The target is a DUF1905 domain-containing protein from Sulfolobaceae.

Target sequence: MALSMPLVIPKRKIYRGHKGSYEFYVIYIPQDFNNLLPIPAFVSIIYNNETIKVGVKKPFKVGRVKYAVILPKELAPIWDKIMQENKEVILVLEPVST

Starting binder: NENELDFDDLSDEESKAAVAAAKTGDVTELAKAAAEDMEKAPKLLELFIFMRGQRHDSEELEKALEEIVSLASELKDSVDKAQDFFDNQ

The two are predicted to dock like this:
Amino acid sequence: MALSMPLVIPKRKIYRGHKGSYEFYVIYIPQDFNNLLPIPAFVSIIYNNETIKVGVKKPFKVGRVKYAVILPKELAPIWDKIMQENKEVILVLEPVST
Amino acid sequence: NENELDFDDLSDEESKAAVAAAKTGDVTELAKAAAEDMEKAPKLLELFIFMRGQRHDSEELEKALEEIVSLASELKDSVDKAQDFFDNQ
Repeated sequence: MALSMPLVIPKRKIYRGHKGSYEFYVIYIPQDFNNLLPIPAFVSIIYNNETIKVGVKKPFKVGRVKYAVILPKELAPIWDKIMQENKEVILVLEPVST
Repeated sequence: NENELDFDDLSDEESKAAVAAAKTGDVTELAKAAAEDMEKAPKLLELFIFMRGQRHDSEELEKALEEIVSLASELKDSVDKAQDFFDNQ
């Protein structure tokens, strides 16, 4: 039986964190989605009607209730472009199922 | 840029403690650093959590890091409660 529908979360911003030369990219998940959140998930980012496949990620708890996903640093040029344009993206999370 | 998470106000010593804890699973120096700088402790622990979130290589290391993240979350909550107490005195 085909299982779950993708969790599609619009209007997400990409954040860049840094300490000296150490850097990372992260996208937050609104807490309203916590009880629907697939862990682990196939992650995709939709930007300008293009789908960027991130791959399998484990959403992790950052604070009291907020979850986040680390975005691959190897795609930093893409994340930097989106951030410089101050654009929002769509975060897509799918269960890793069979 | 406005979507920046800037950790540069942490000292090199503090950030090294977070790196070491994320890599080894030993939170001793991280706990010391948080205790010595309670105003920055929430930010320091947040950096540790993000560094841990990038790491998923071996099953054994991942299991150890999950245990440490649980302890760090409890520590962060305790530090936040202490900070709230001082702010309300």

Every structure and outcome here reflects a computed prediction of the interface, not a laboratory measurement.

The first mutant combines N3W and S11D, and ranks far lower than the start, which remains the working design. Binder N3 rests against target Y15 and forms a backbone hydrogen bond with target R16, while binder S11 only grazes target K19. The mutant cannot be placed reliably on the target, so the contacts do not reveal which substitution is responsible.

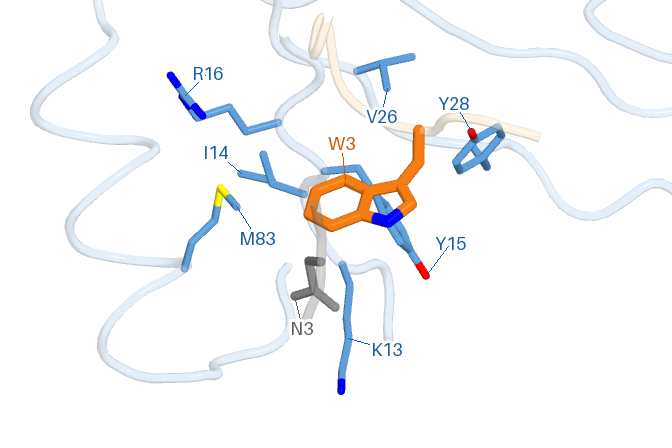
N3W near target Y15 and R16, overlaid on the earlier pose, with the old side chain gray, the new one orange and target residues blue. Here and below, any dashes link polar atoms that lie close in one sampled model; only those that persist from model to model count as bonds in the text.

With E2P and G53S, predicted affinity is lower. Binder E2 lies at the fringe of target N86, and G53, in binder helix 3, brushes target F60 and I70. A serine hydroxyl may suit these hydrophobic neighbors poorly, but the new pose is uncertain and the proline could also contribute.

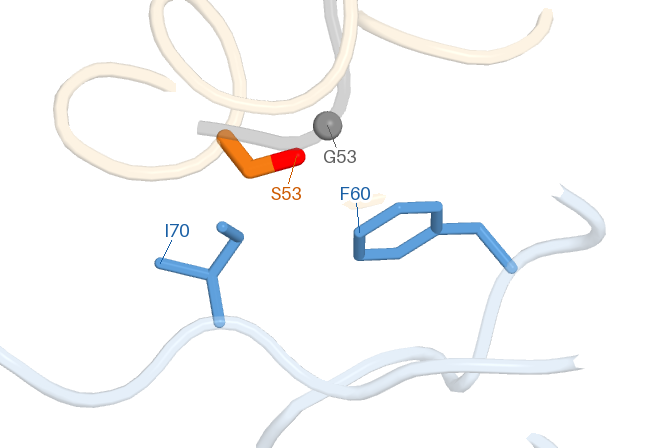
G53S beside target F60 and I70.

Pairing D6Y with E46V gives a far lower rank. D6, on the binder's short strand, lies against target H18, and binder E46 makes slight contact with target Y28 and V62. Both substitutions trade an acid for a more hydrophobic side chain, but no dependable pose emerges to explain the loss.

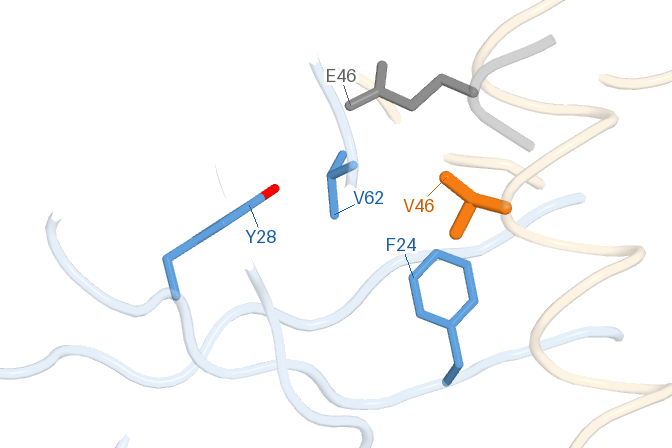
E46V near target F24, Y28 and V62, overlaid on the earlier pose.

The D6L and D8Y mutant has a far lower predicted affinity. In the working design, binder D6 contacts target H18, and binder D8 hydrogen bonds to that histidine and to the backbone of target G20. The mutant's placement is unresolved. Both hydrophobic replacements of D6 accompany large losses, suggesting that aspartate is useful here, though neither is tested alone.

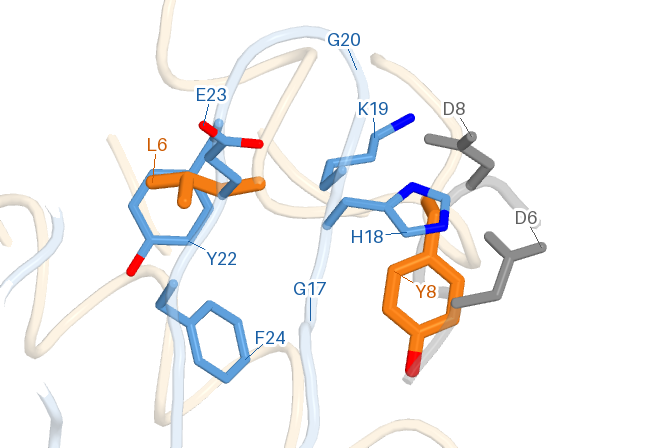
D6L and D8Y near target H18, K19 and G20, overlaid on the earlier pose.

Together, S11E, M51W and G53Y rank lower. Binder M51 sits against target Y22, whereas binder S11 and G53 have only marginal contacts. Two bulky rings on helix 3 might crowd target Y22, F60 and I70, but without a reliable pose this is conjecture.

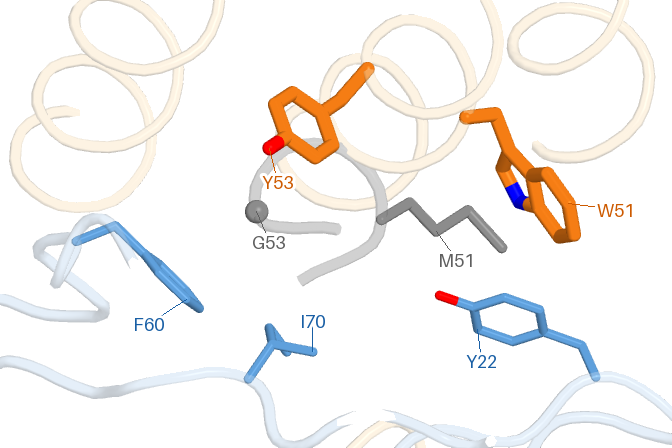
M51W and G53Y near target Y22, F60 and I70, overlaid on the earlier pose.

Combining M51V with S73P makes predicted affinity far higher, and this mutant becomes the working design. Neither new side chain holds a steady target contact, but the binder shifts. Its I49 moves from target F60 to V62, its F50 reaches target I70, and its Q54 meets target F60. Binder positions 47 and 51 release target Y22, and binder L5 leaves target Y15. Proline in helix 5 or the shorter valine in helix 3 may change how the helices settle, so the benefit appears indirect.

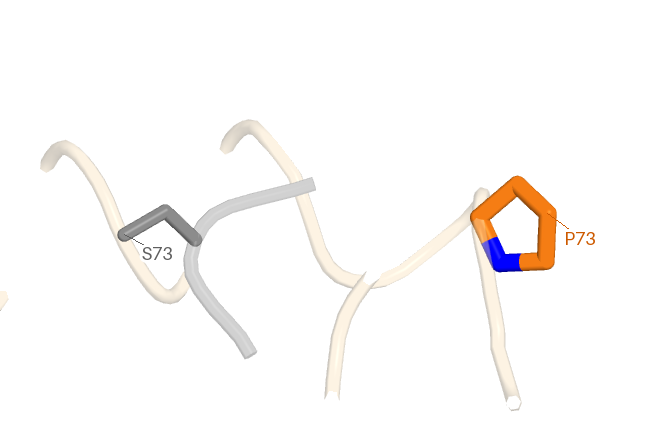
S73P, with the old binder overlaid on the new pose and no target residue close enough to draw.

The F86V and Q89D mutant ranks lower than this new working design. Binder F86, in helix 5, lies against target Y28 and V62, and binder Q89 also meets Y28. The replacements only skim other parts of the target. Although binder F50 picks up Y28 and V62, this apparently does not make up for the coverage lost at the binder's C-terminal end.

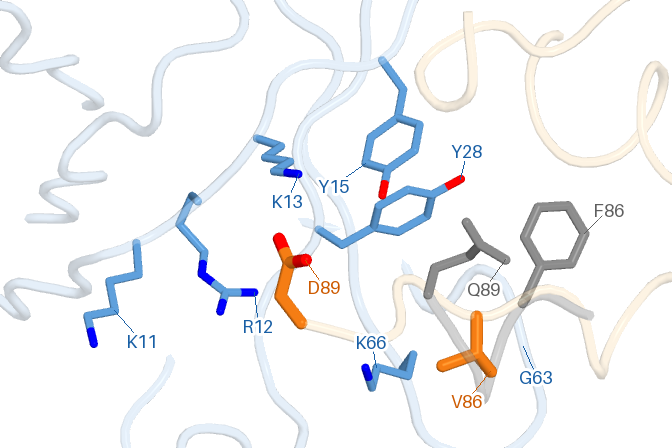
F86V and Q89D among target R12, Y15, Y28 and K66.

Predicted affinity is far lower with F7E and D87V. Binder F7 pairs its backbone with target H18 and contacts target K19 and F24. Binder D87 forms a salt bridge with target R64 and hydrogen bonds to the target backbone at R64, V65 and K66. The mutant has no trustworthy pose. Putting charge beside an aromatic ring and removing a well-connected carboxylate are both plausible causes.

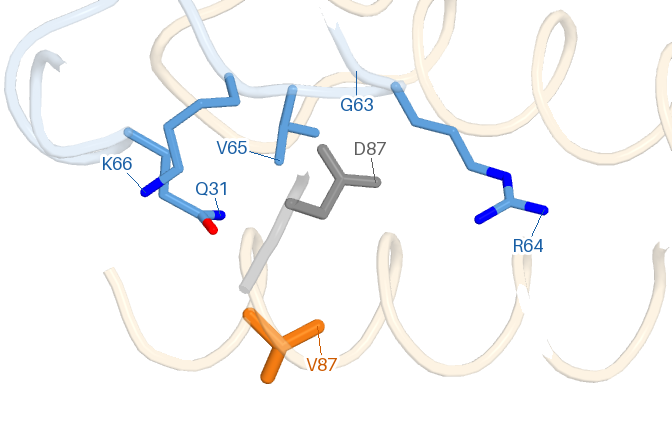
D87V beside target G63, R64, V65 and K66, overlaid on the earlier pose.

A mutant carrying D8H and Q54L ranks lower. Binder L54 keeps contact with target F60 and adds I70, which binder F50 gives up. Binder H8 loses the aspartate's hydrogen bonds to target H18 and G20, and the salt bridge from binder D12 to target K19 disappears. The polar losses may outweigh whatever the leucine offers.

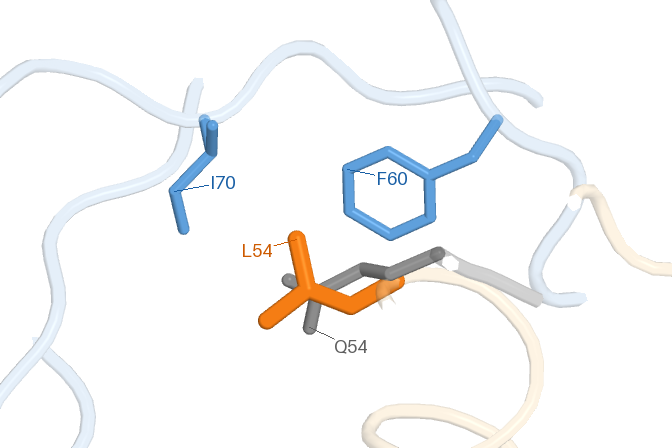
Q54L next to target F60 and I70.

With V19M and Q83L, predicted affinity is higher, and both substitutions enter the working design. From binder helix 1, the longer methionine reaches target Y22, where valine had no lasting contact. Binder L83 gives up glutamine's hydrogen bond to target R64 but lies against both G63 and R64 of that loop. Binder L5 also regains target Y15. Added nonpolar contact probably helps, though the two contributions cannot be separated.

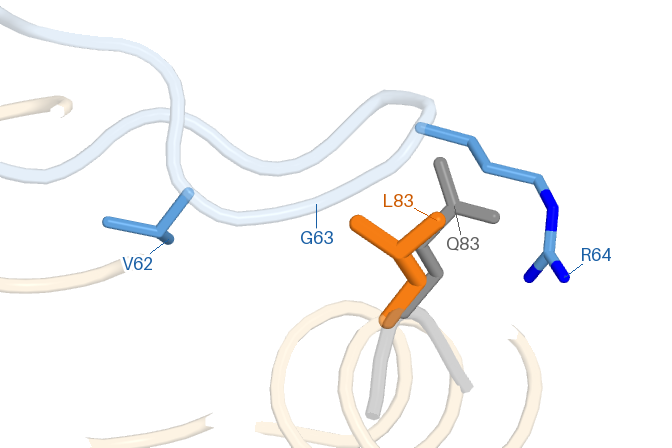
Q83L beside target V62, G63 and R64.

The L47F and F50L mutant ranks higher and is carried forward. In effect, an aromatic ring moves one turn along binder helix 3. Binder L47 only grazes target Y22, whereas F47 engages target K19, Y22 and F24. The smaller binder L50 retains target F24 and V26 but releases F60 and I70. The ring seems better placed at 47, even though the binder's N-terminal segment loses contacts, including the hydrogen bond from D8 to target H18.

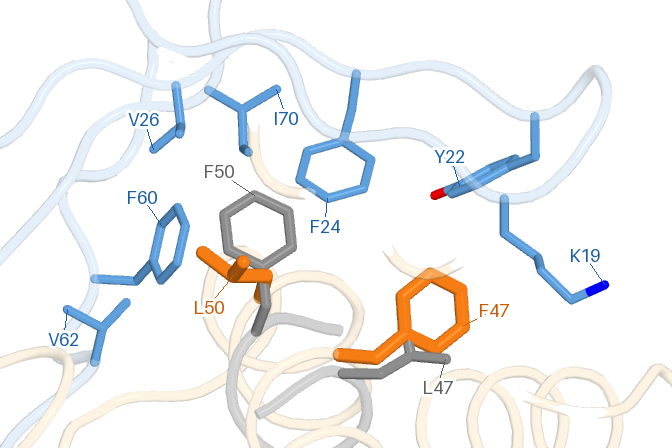
L47F and F50L among target K19, Y22, F24, V26 and F60.

Adding V51E, H56F and S58A gives higher predicted affinity, and the working design takes all three. Binder V51 by now touches target Y22, and glutamate keeps that contact while adding a hydrogen bond. Binder H56 scarcely reaches the target, but F56 settles against target P40, V56, K57 and K58, with its backbone hydrogen bonding to K58. Proline, valine and the carbon chains of lysines offer a suitable surface for a phenyl ring. These gains plausibly outweigh the contacts lost between binder position 58 and target K61, and between binder F47 and target K19.

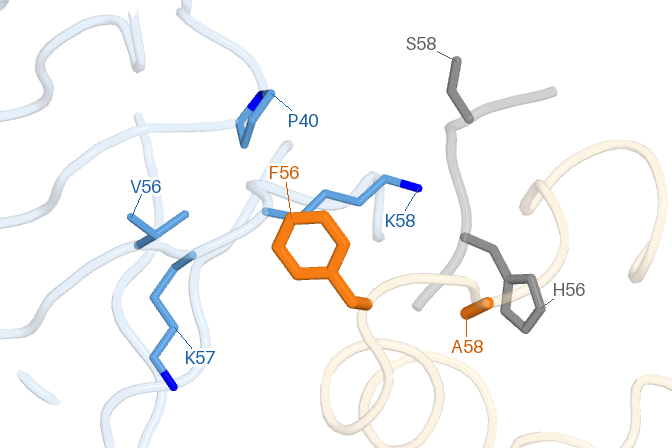
H56F and S58A near target P40, V56, K57 and K58, with the old binder overlaid on the new pose.

E2L with N3W leaves the rank about the same, and neither is kept. Binder position 2 remains peripheral. Binder W3 preserves the contact with target Y15 and the backbone bond to R16, and extends to target K13 and N86 without evident benefit. Tryptophan is therefore tolerated in this setting, so the first mutant's loss may reflect S11D or the different background.

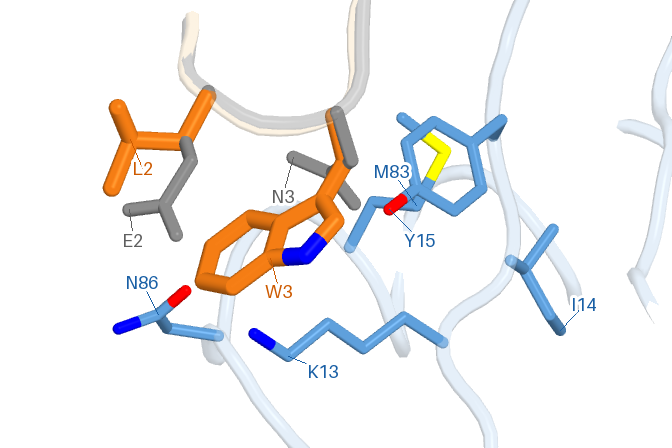
E2L and N3W near target K13, Y15 and N86.

The combination of F7G, F47W and L83M ranks far lower. Binder G7 keeps the backbone bond to target H18 but has no ring to lay against H18 and F24. Binder W47 spreads onto target H18 and K19, and binder M83 makes the same contacts as leucine. Losing the ring at 7 and loosening the backbone there is a likely cause, though binder F56 also slips off target P40 and the other substitutions may share the blame.

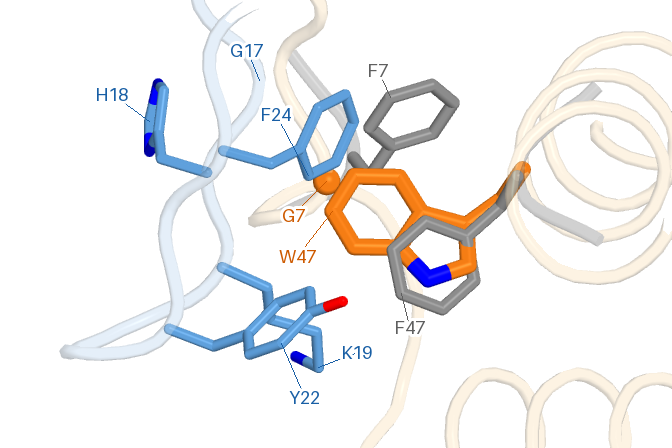
F7G and F47W among target H18, K19, Y22 and F24.

For E62Y with L83W, predicted affinity is lower. Binder E62 forms a salt bridge with target K61, which tyrosine replaces with a hydrogen bond. Binder W83 adds contact with target V62, but binder R52 loses its hydrogen bond to the target K61 backbone and binder F56 leaves target P40. The missing charge pair or the bulk of tryptophan could account for the drop.

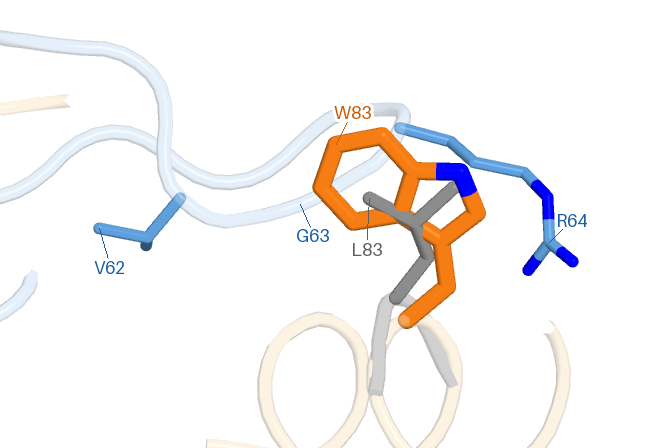
L83W beside target V62, G63 and R64.

The F47L and L83R mutant ranks lower. Back as leucine, binder position 47 no longer holds target Y22 and F24. Binder R83 still touches target R64 but brings positive charge close to it. Lost aromatic packing and charge repulsion are both reasonable explanations.

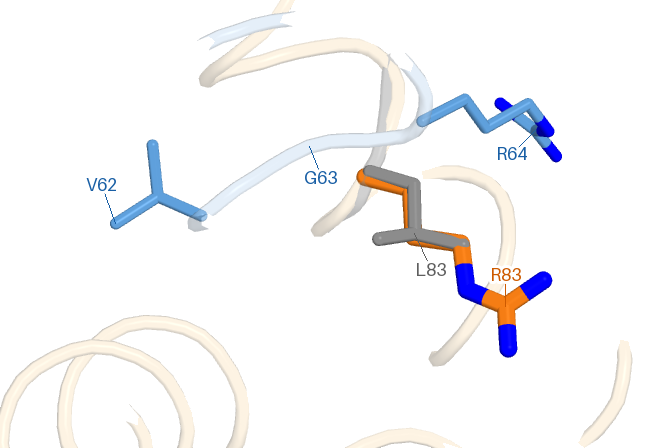
L83R next to target V62, G63 and R64.

The best design overall is the working design that took in V51E, H56F and S58A. It ranks far higher than the start, has a confidently predicted interface, and differs from the starting sequence by V19M, L47F, F50L, M51E, H56F, S58A, S73P and Q83L.

Its sequence: NENELDFDDLSDEESKAAMAAAKTGDVTELAKAAAEDMEKAPKLLEFFILERGQRFDAEELEKALEEIVSLAPELKDSVDKALDFFDNQ

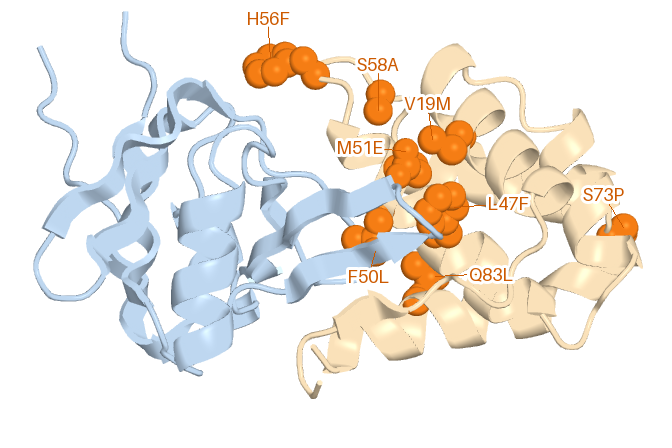
The whole final complex, with the target pale blue, the binder pale orange and side chains that differ from the start as orange spheres.

The predictions favor a binder whose residues 3 to 7 pair through their backbone with target R16 and H18, with F7 covering target H18 and F24. Around target Y22 and F24, they favor phenylalanine at binder position 47, supported by nonpolar M19 and L50 and a hydrogen-bonding E51. Binder F56 covers the target surface at P40 and V56 to K58, and binder F86 covers target Y28 and V62. At binder position 83, the best design has a medium-sized hydrophobe, leucine. Binder P73 is worth retaining because it arrives with the favorable shift in pose, although its own role is unproven.

The target's basic residues are best met with acids: binder E4 for R16, D12 for K19, E62 for K61, and D80, D84 and D87 for R64. Binder D8 and D87 also hydrogen bond to target loop backbones. The lower-ranked mutants argue against removing the binder's rings at 7, 47 and 86, replacing its acids at 6, 8, 62 and 87, enlarging G53, or putting arginine or tryptophan at 83. Because every mutant carries several substitutions, these are preferences inferred from combinations. Taken together, the predictions favor aromatic side chains on the target's nonpolar patches and carboxylates beside its positive charges.